Target, a MarR-family transcriptional regulator from Novosphingobium: MHRHRPELLPAPSRRIIMGMTKPAAITLLAWDRLLDAGARAMRAARRELKRAGLPPLEWYDILAAIDRRGPGRPRDLQAYLGIEQYNLSRLLSRMERAGLVTIMPCPGDARGQIVDLTPAGREQRAAMWPAYSTAIHHTMESRLDSDERIQLAGMLEKVA

Starting design, an 82-residue minibinder: MGKALSLKEIYKEVRRYGRRRERAKKAGKKLPSRKALDKAIAYARYYYKNGKPGERKELLKMIKKLPPKMRKFMLKELSRLR

The two are predicted to dock like this:
């Protein structure tokens, strides 16, 4: 919200051009709160990982994604994580040098690659979980009761 | 870049690593590098998840021929694909 206007914004009129209508004021508020809460959650996770001397949050996300999805193509992982190709390629290279993932030619596709989690990478993700879970506790469990967390998860699933 | 490992090459690498590891342990030396083993494990997991039915069946047959410690290890790695 970047306007000074009165405490409440008027509801948009319903017209034939509604495909371009402005979102309702309450929708804009929810949108802003979602983005802010997400950013704060990520900062909390980064802080806890740094305090524990553990790898960056991006490594955790990549390890977790590969653990869930199994061996697969980097471009499918890129799409799943929603990050830029150059950034993913650079991160995977560093993680392979650390022994946490392995990148290899794709069977049946001489130009393609697949990536998988190594056993060391699985152990690294598990070792990062206590710090990551501390951030979850501080941002969610300490602030919301269990009914509120259930409701939040349900609402977020609808917009995912 | 190289070529993808065949099922036979996966078996050979896992068995080779097992022998080298046991020799290093007996001699009190550093364990061998995991690099080639980890690639073989990744290919095994890939064929198990994405391979043709005959490939999956042959992979499991080859794993059963491994020495007990390496067989148990490989079966555990495949079981994690859920």
């Amino acid at each position: 919200m970047h306007r000074h206007r009165p405490e409440l914004l008027p509801a948009p009129s319903r017209r034939i051009i509604m495909g371009m209508t402005k979102p309702a004021a309450i929708t804009l508020l929810a949108w802003d709160r979602l983005l802010d809460a997400g950013a704060r959650a990520m900062r909390a996770a980064r802080r806890e990982l740094k305090r524990a001397g553990l790898p960056p949050l991006e490594w955790y996300d990549i390890l977790a994604a590969i653990d869930r999805r199994g061996p697969g193509r980097p471009r499918d992982l890129q799409a799943y994580l929603g990050i830029e190709q150059y950034n993913l390629s650079r991160l995977l290279s560093r993680m392979e040098r650390a022994g946490l993932v392995t990148i290899m030619p794709c069977p049946g596709d001489a130009r393609g690659q697949i990536v998988d989690l190594t056993p060391a990478g699985r152990e690294q993700r598990a070792a990062m979980w206590p710090a990551y879970s501390t951030a979850i506790h501080h941002t969610m469990e300490s602030r919301l009761d269990s009914d509120e967390r259930i409701q939040l998860a349900g609402m977020l699933e609808k917009v995912a | 870049m190289g070529k993808a490992l065949s099922l036979k090459e996966i078996y050979k690498e896992v068995r080779r690593y097992g022998r080298r590891r046991e020799r290093a342990k007996k001699a009190g030396k550093k364990l061998p590098s995991r690099k080639a083993l980890d690639k073989a494990i990744a290919y095994a997991r890939y064929y198990y998840k994405n391979g043709k039915p005959g490939e999956r069946k042959e992979l499991l047959k080859m794993i059963k021929k491994l020495p007990p410690k390496m067989r148990k290890f490989m079966l555990k790695e495949l079981s994690r694909l859920r």

The site centered on target strands carrying Met104, Ile114 and Asp116, bordered by Pro71 and Pro107 in loops and by Pro119 and Arg122 on a helix. The binder laid its second helix across this surface, while its N-terminal loop and fourth helix reached the edges. Every structure and effect described here came from a computed model of the interface, and none was measured.

The first variant, Ala4Leu/Asp38Gly, scored far below the starting design. In the binder's N-terminal loop, Leu4 rested against target Pro107 as alanine had. In helix 2, Gly38 gave up the aspartate's packing against target Thr118 and only grazed Thr102. Glycine may also have loosened the helix, but the two mutations were not tested separately. Neither was kept.

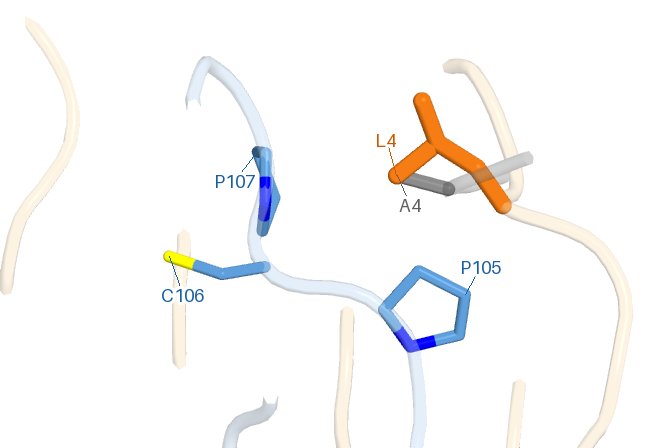
Ala4Leu near target Pro105, Cys106 and Pro107, with the old side chain gray, the new one orange and target residues blue. Each close-up shows one of several predicted models, with close polar atoms joined by dashes; the discussion ignores those that don't recur across predictions.

Arg45Met, in helix 2, was predicted to destabilize the complex and was dropped. Arginine had lain against target Pro71 and formed a salt bridge with Asp116, although it sat near the target's positive Arg122. Methionine kept only the proline contact, and the bridge from binder Glu77 to target Arg122 also disappeared. Losing these charge pairs probably outweighed any relief from repulsion.

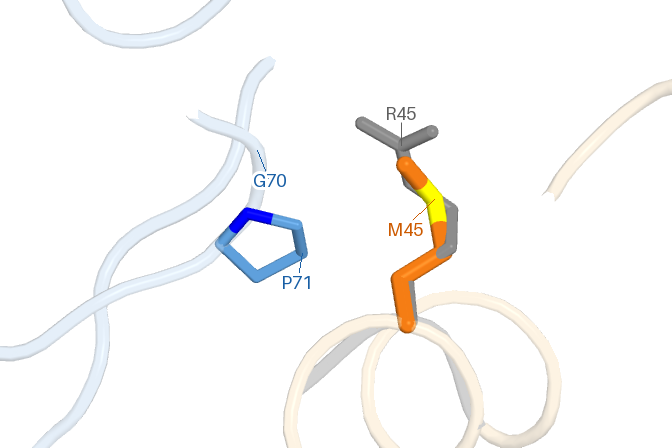
Arg45Met beside target Gly70 and Pro71, with the old binder laid onto the new pose.

The calculation favored Arg80Tyr, in helix 4. The original arginine had pressed against target Arg122, bringing two positive charges together. Tyrosine preserved the packing without the repulsion, a likely source of the gain, since an aromatic ring is a good partner for a guanidinium group. Binder Glu77 also picked up contact with target Pro119. This variant became the working design.

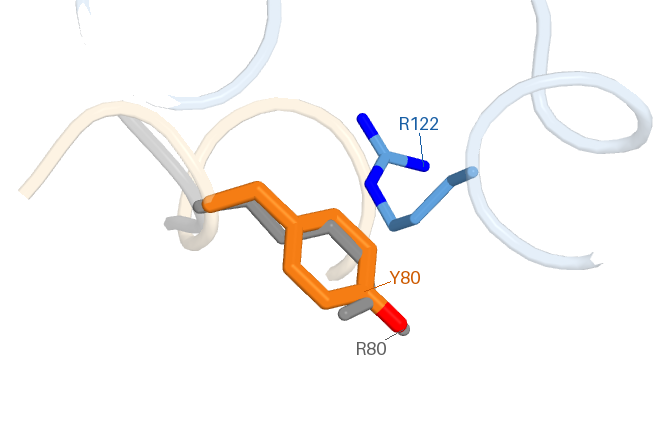
Arg80Tyr beside target Arg122.

Val14Ala, in helix 1, scored above the working design and was carried forward. Neither residue made consistent contact with the target, so the interface contacts did not explain the improvement.

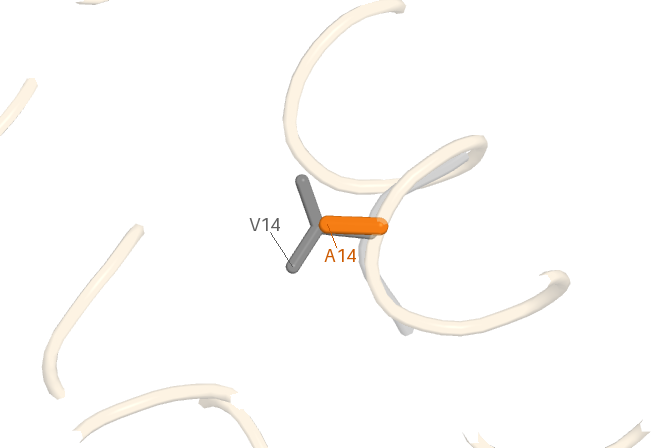
Val14Ala, with no target residue near enough to draw.

Tyr46Lys was strongly disfavored. The helix 2 tyrosine had nestled among target Pro71, Pro107 and Ile114, and with lysine there the binder could not be placed reliably. A flexible, charged side chain was presumably a poor substitute for a broad ring on this nonpolar patch. Tyr46 stayed.

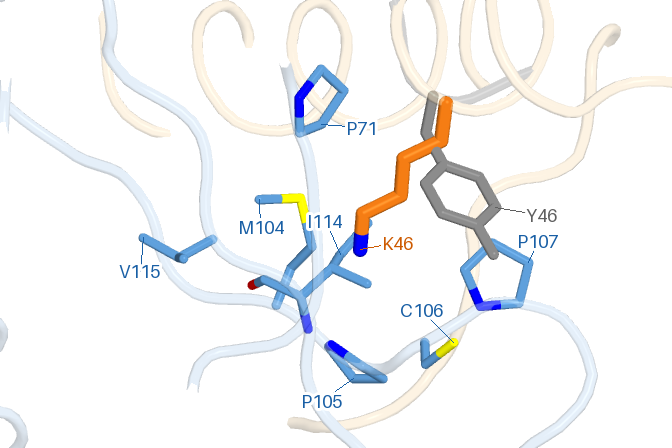
Tyr46Lys laid onto the earlier pose, among target residues including Pro71, Pro107 and Ile114.

Tyr43Val/Glu77Trp was expected to be a much weaker binder and was set aside. In helix 2, Tyr43 had covered target Met104, Pro107 and Ile114 and hydrogen-bonded to the backbone of Pro105, whereas valine reached only Met104. Trp77 lay against target Pro119 and Arg122 but could not reproduce the glutamate's salt bridge. Either loss could have been responsible, and new polar contacts from binder Lys39 to target Glu96 and Ile103 did not make up the difference.

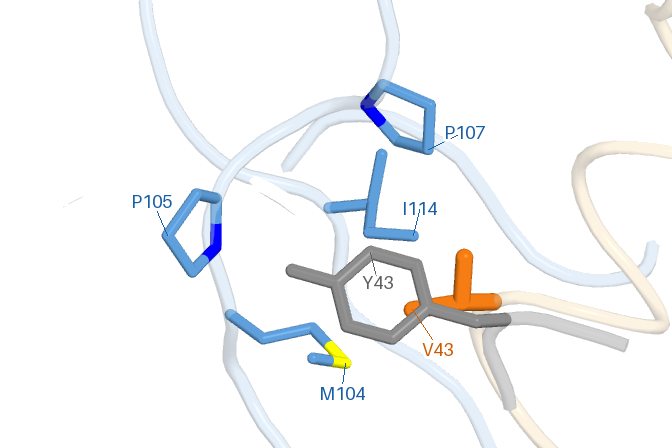
Tyr43Val with target Met104, Pro105, Pro107 and Ile114.

Arg34Thr/Asn50Tyr, both in helix 2, was predicted to stabilize the complex. Arg34 had only brushed target Pro119, and threonine made no lasting contact. Asn50 had scarcely reached target Pro71, whereas tyrosine packed against it and hydrogen-bonded to its backbone. That closer fit was a plausible contributor, although the credit could not be divided between the mutations. Both joined the working design.

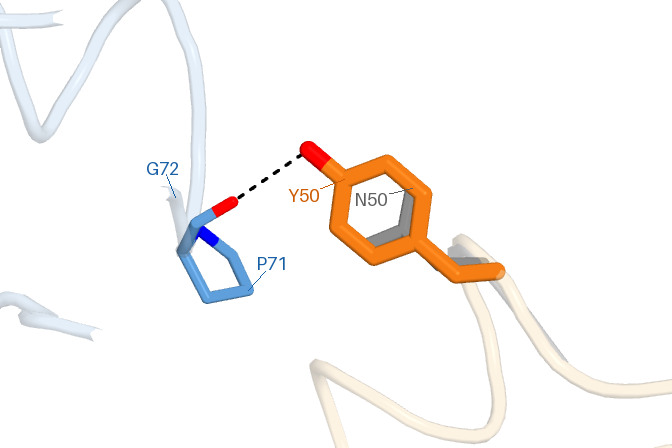
Asn50Tyr beside target Pro71 and Gly72.

Tyr43Glu/Arg45Lys scored far lower and was rejected. No dependable binding arrangement emerged. Glutamate would have put a charge on the nonpolar target surface around Met104, and lysine may have lacked the reach or forked head that arginine offered target Asp116. Their separate costs remained unknown.

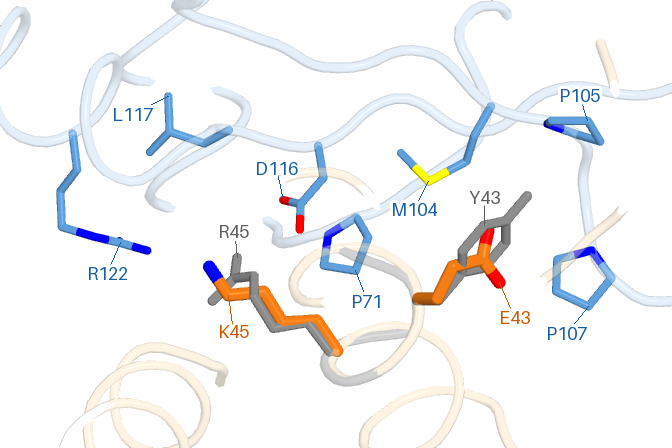
Tyr43Glu/Arg45Lys laid onto the earlier pose, near target residues including Met104, Pro107 and Asp116.

Arg45Met, tried again on the current working design, was heavily disfavored and again discarded. This time the model found no convincing placement for the binder. The result was consistent with a need for the salt bridge to target Asp116, and showed that the size of a penalty could depend on the surrounding sequence.

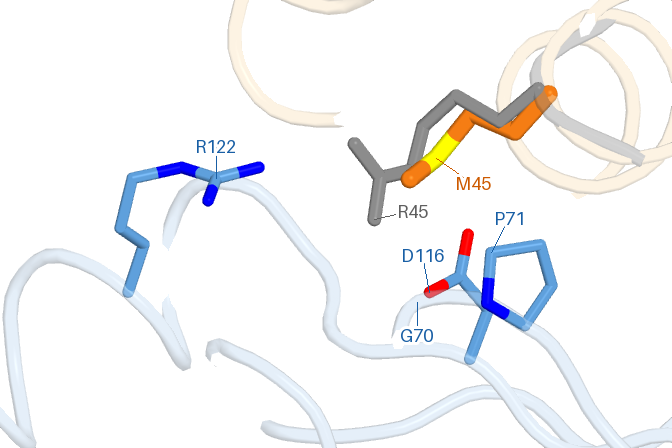
Arg45Met laid onto the earlier pose, with target Gly70, Pro71, Asp116 and Arg122.

Tyr50Phe scored about level with the working design. Removing the hydroxyl ended the hydrogen bond to the target Pro71 backbone and left the ring only skimming that residue. Binder Lys49 took up both the bond and the packing, which may have offset the loss. Tyr50 was retained.

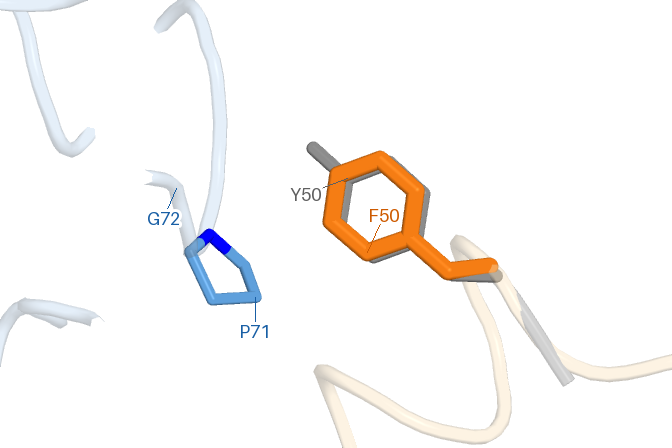
Tyr50Phe beside target Pro71 and Gly72.

Tyr43Trp/Tyr47Phe left the predicted stability essentially unchanged and was not adopted. Trp43 covered target Met104, Pro105 and Pro107, without the tyrosine's backbone hydrogen bond or its contact with Ile114. One helical turn along, Phe47 no longer held against target Pro107, while binder Lys49 again engaged target Pro71. Set beside the valine and glutamate variants, this suggested that a large aromatic surface mattered more at position 43 than the hydroxyl, though each of those variants carried a second mutation.

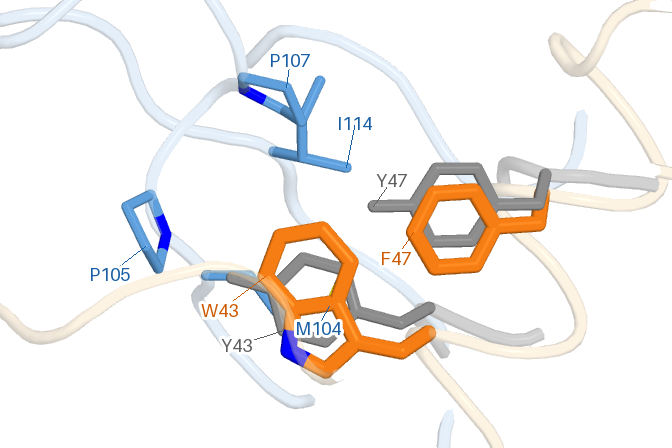
Tyr43Trp/Tyr47Phe with target Met104, Pro105, Pro107 and Ile114.

The calculation was indifferent to Ala4Pro/Ala42Ser. Pro4 touched target Pro105 as well as Pro107. In helix 2, Ser42 kept the alanine's packing against target Met104 and Asp116 and added hydrogen bonds to Thr102 and Asp116. These bonds may only have repaid the cost of taking a hydroxyl out of water. Both alanines stayed.

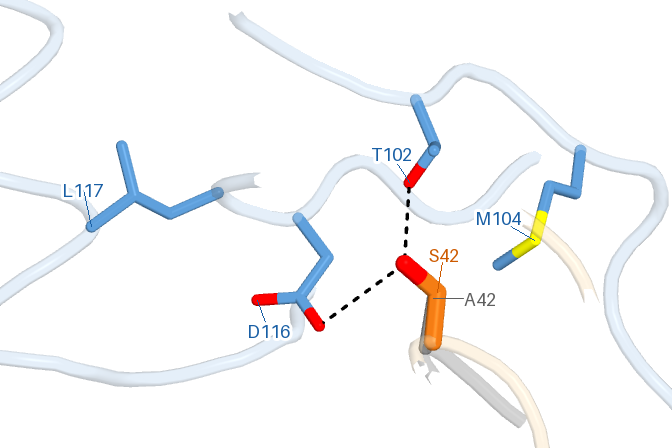
Ala42Ser among target Thr102, Met104, Asp116 and Leu117.

Arg45Asn was predicted to destabilize the complex severely and was not kept. Asparagine still met target Pro71 and hydrogen-bonded to Asp116, and binder Tyr80 gained a bond to that same aspartate. Neutral hydrogen bonds apparently could not replace the long, charged arginine.

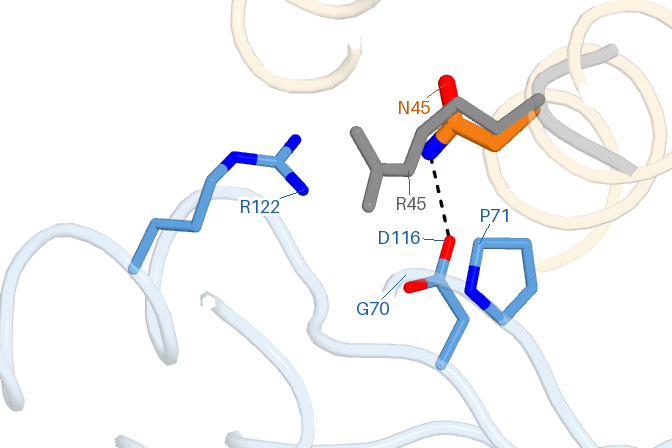
Arg45Asn with target Gly70, Pro71, Asp116 and Arg122.

Lys3Leu made no appreciable difference to the prediction, and the working design stood. Both side chains only glanced off target Pro105 from the binder's N-terminal loop, so the added hydrophobic surface probably had little to bury itself against.

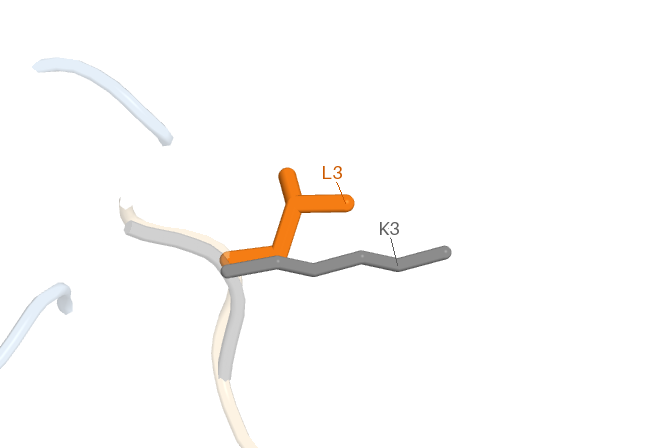
Lys3Leu, with no target residue close enough to show.

Glu77His, in helix 4, scored far below the working design and was abandoned. Histidine lost the salt bridge to target Arg122 and found no steady partner. The binder shifted, bringing helix 1 against target Pro119, Arg122 and Glu123, while binder Ala4, Ile41 and Ala42 lost their respective contacts with target Pro107, Pro119 and Met104. The glutamate thus appeared to help set the orientation of the whole binder.

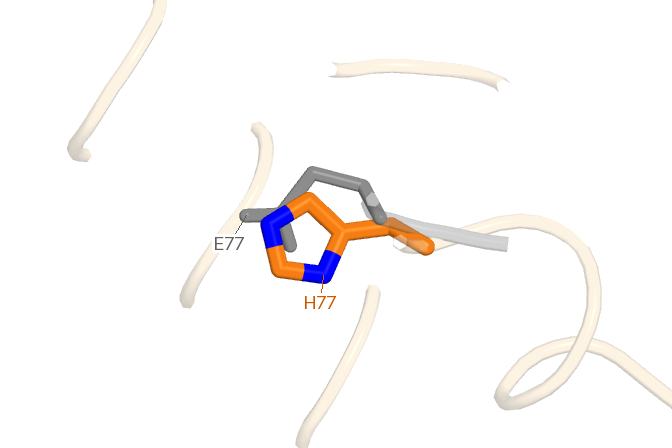
Glu77His, with the old binder laid onto the new pose and no target residue near enough to draw.

Ala4Val/Arg45Tyr was expected to bind far more weakly and was also dropped. The complex could not be modelled with confidence, leaving no new contacts to interpret. Loss of the bridge to target Asp116 was the likelier cause, given the other replacements of Arg45, but a contribution from Val4 could not be excluded.

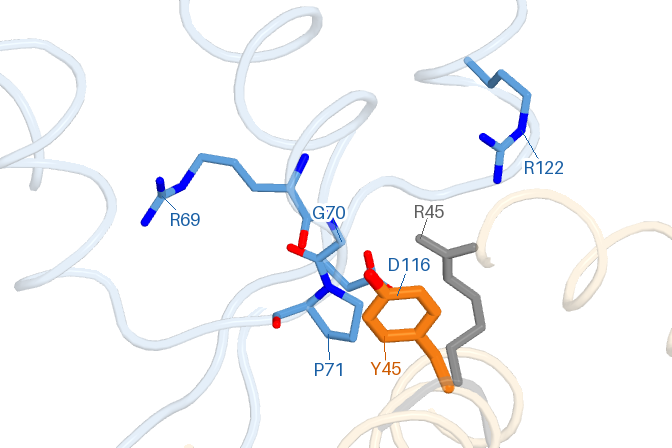
Arg45Tyr laid onto the earlier pose, near target residues including Pro71, Asp116 and Arg122.

The best design carried Val14Ala/Arg34Thr/Asn50Tyr/Arg80Tyr. It scored far above the starting design, and its interface was predicted with confidence.

Final sequence: MGKALSLKEIYKEARRYGRRRERAKKAGKKLPSTKALDKAIAYARYYYKYGKPGERKELLKMIKKLPPKMRKFMLKELSYLR

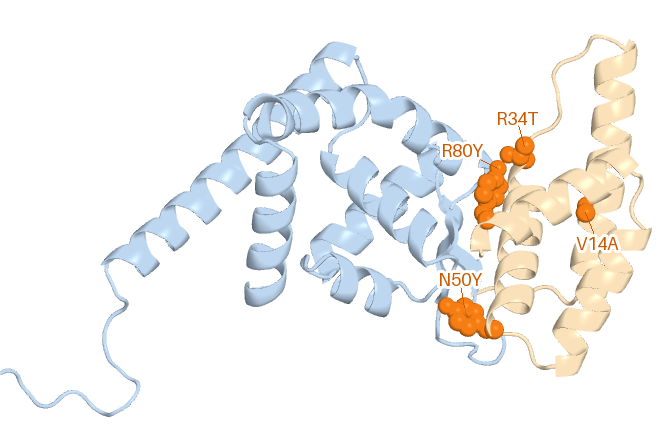
The final complex, with the target pale blue, the binder pale orange and side chains that differ from the start as orange spheres.

Overall, the predictions favored a binder that covered the target's proline-rich nonpolar surface with aromatic rings and paired with the charges beside it. The clearest preferences were arginine at binder position 45 for target Asp116, glutamate at 77 for target Arg122, and tyrosine at 46 against target Pro107 and Ile114. Position 43 appeared to need a large ring over target Met104, either tyrosine or tryptophan. Tyrosine was preferred to arginine at 80, beside target Arg122, and tyrosine and phenylalanine served about equally at 50, near target Pro71. Ala14 was favored for reasons the contacts did not reveal, and Thr34 was never assessed alone.

The calculation tolerated the changes at binder position 3 and, in paired mutations, proline at 4, serine at 42 and phenylalanine at 47, without rewarding them. It argued against neutral replacements for Arg45, histidine in place of Glu77, charged or small residues in the aromatic patch, a positive charge at 80 and, less certainly, glycine within the binding helix.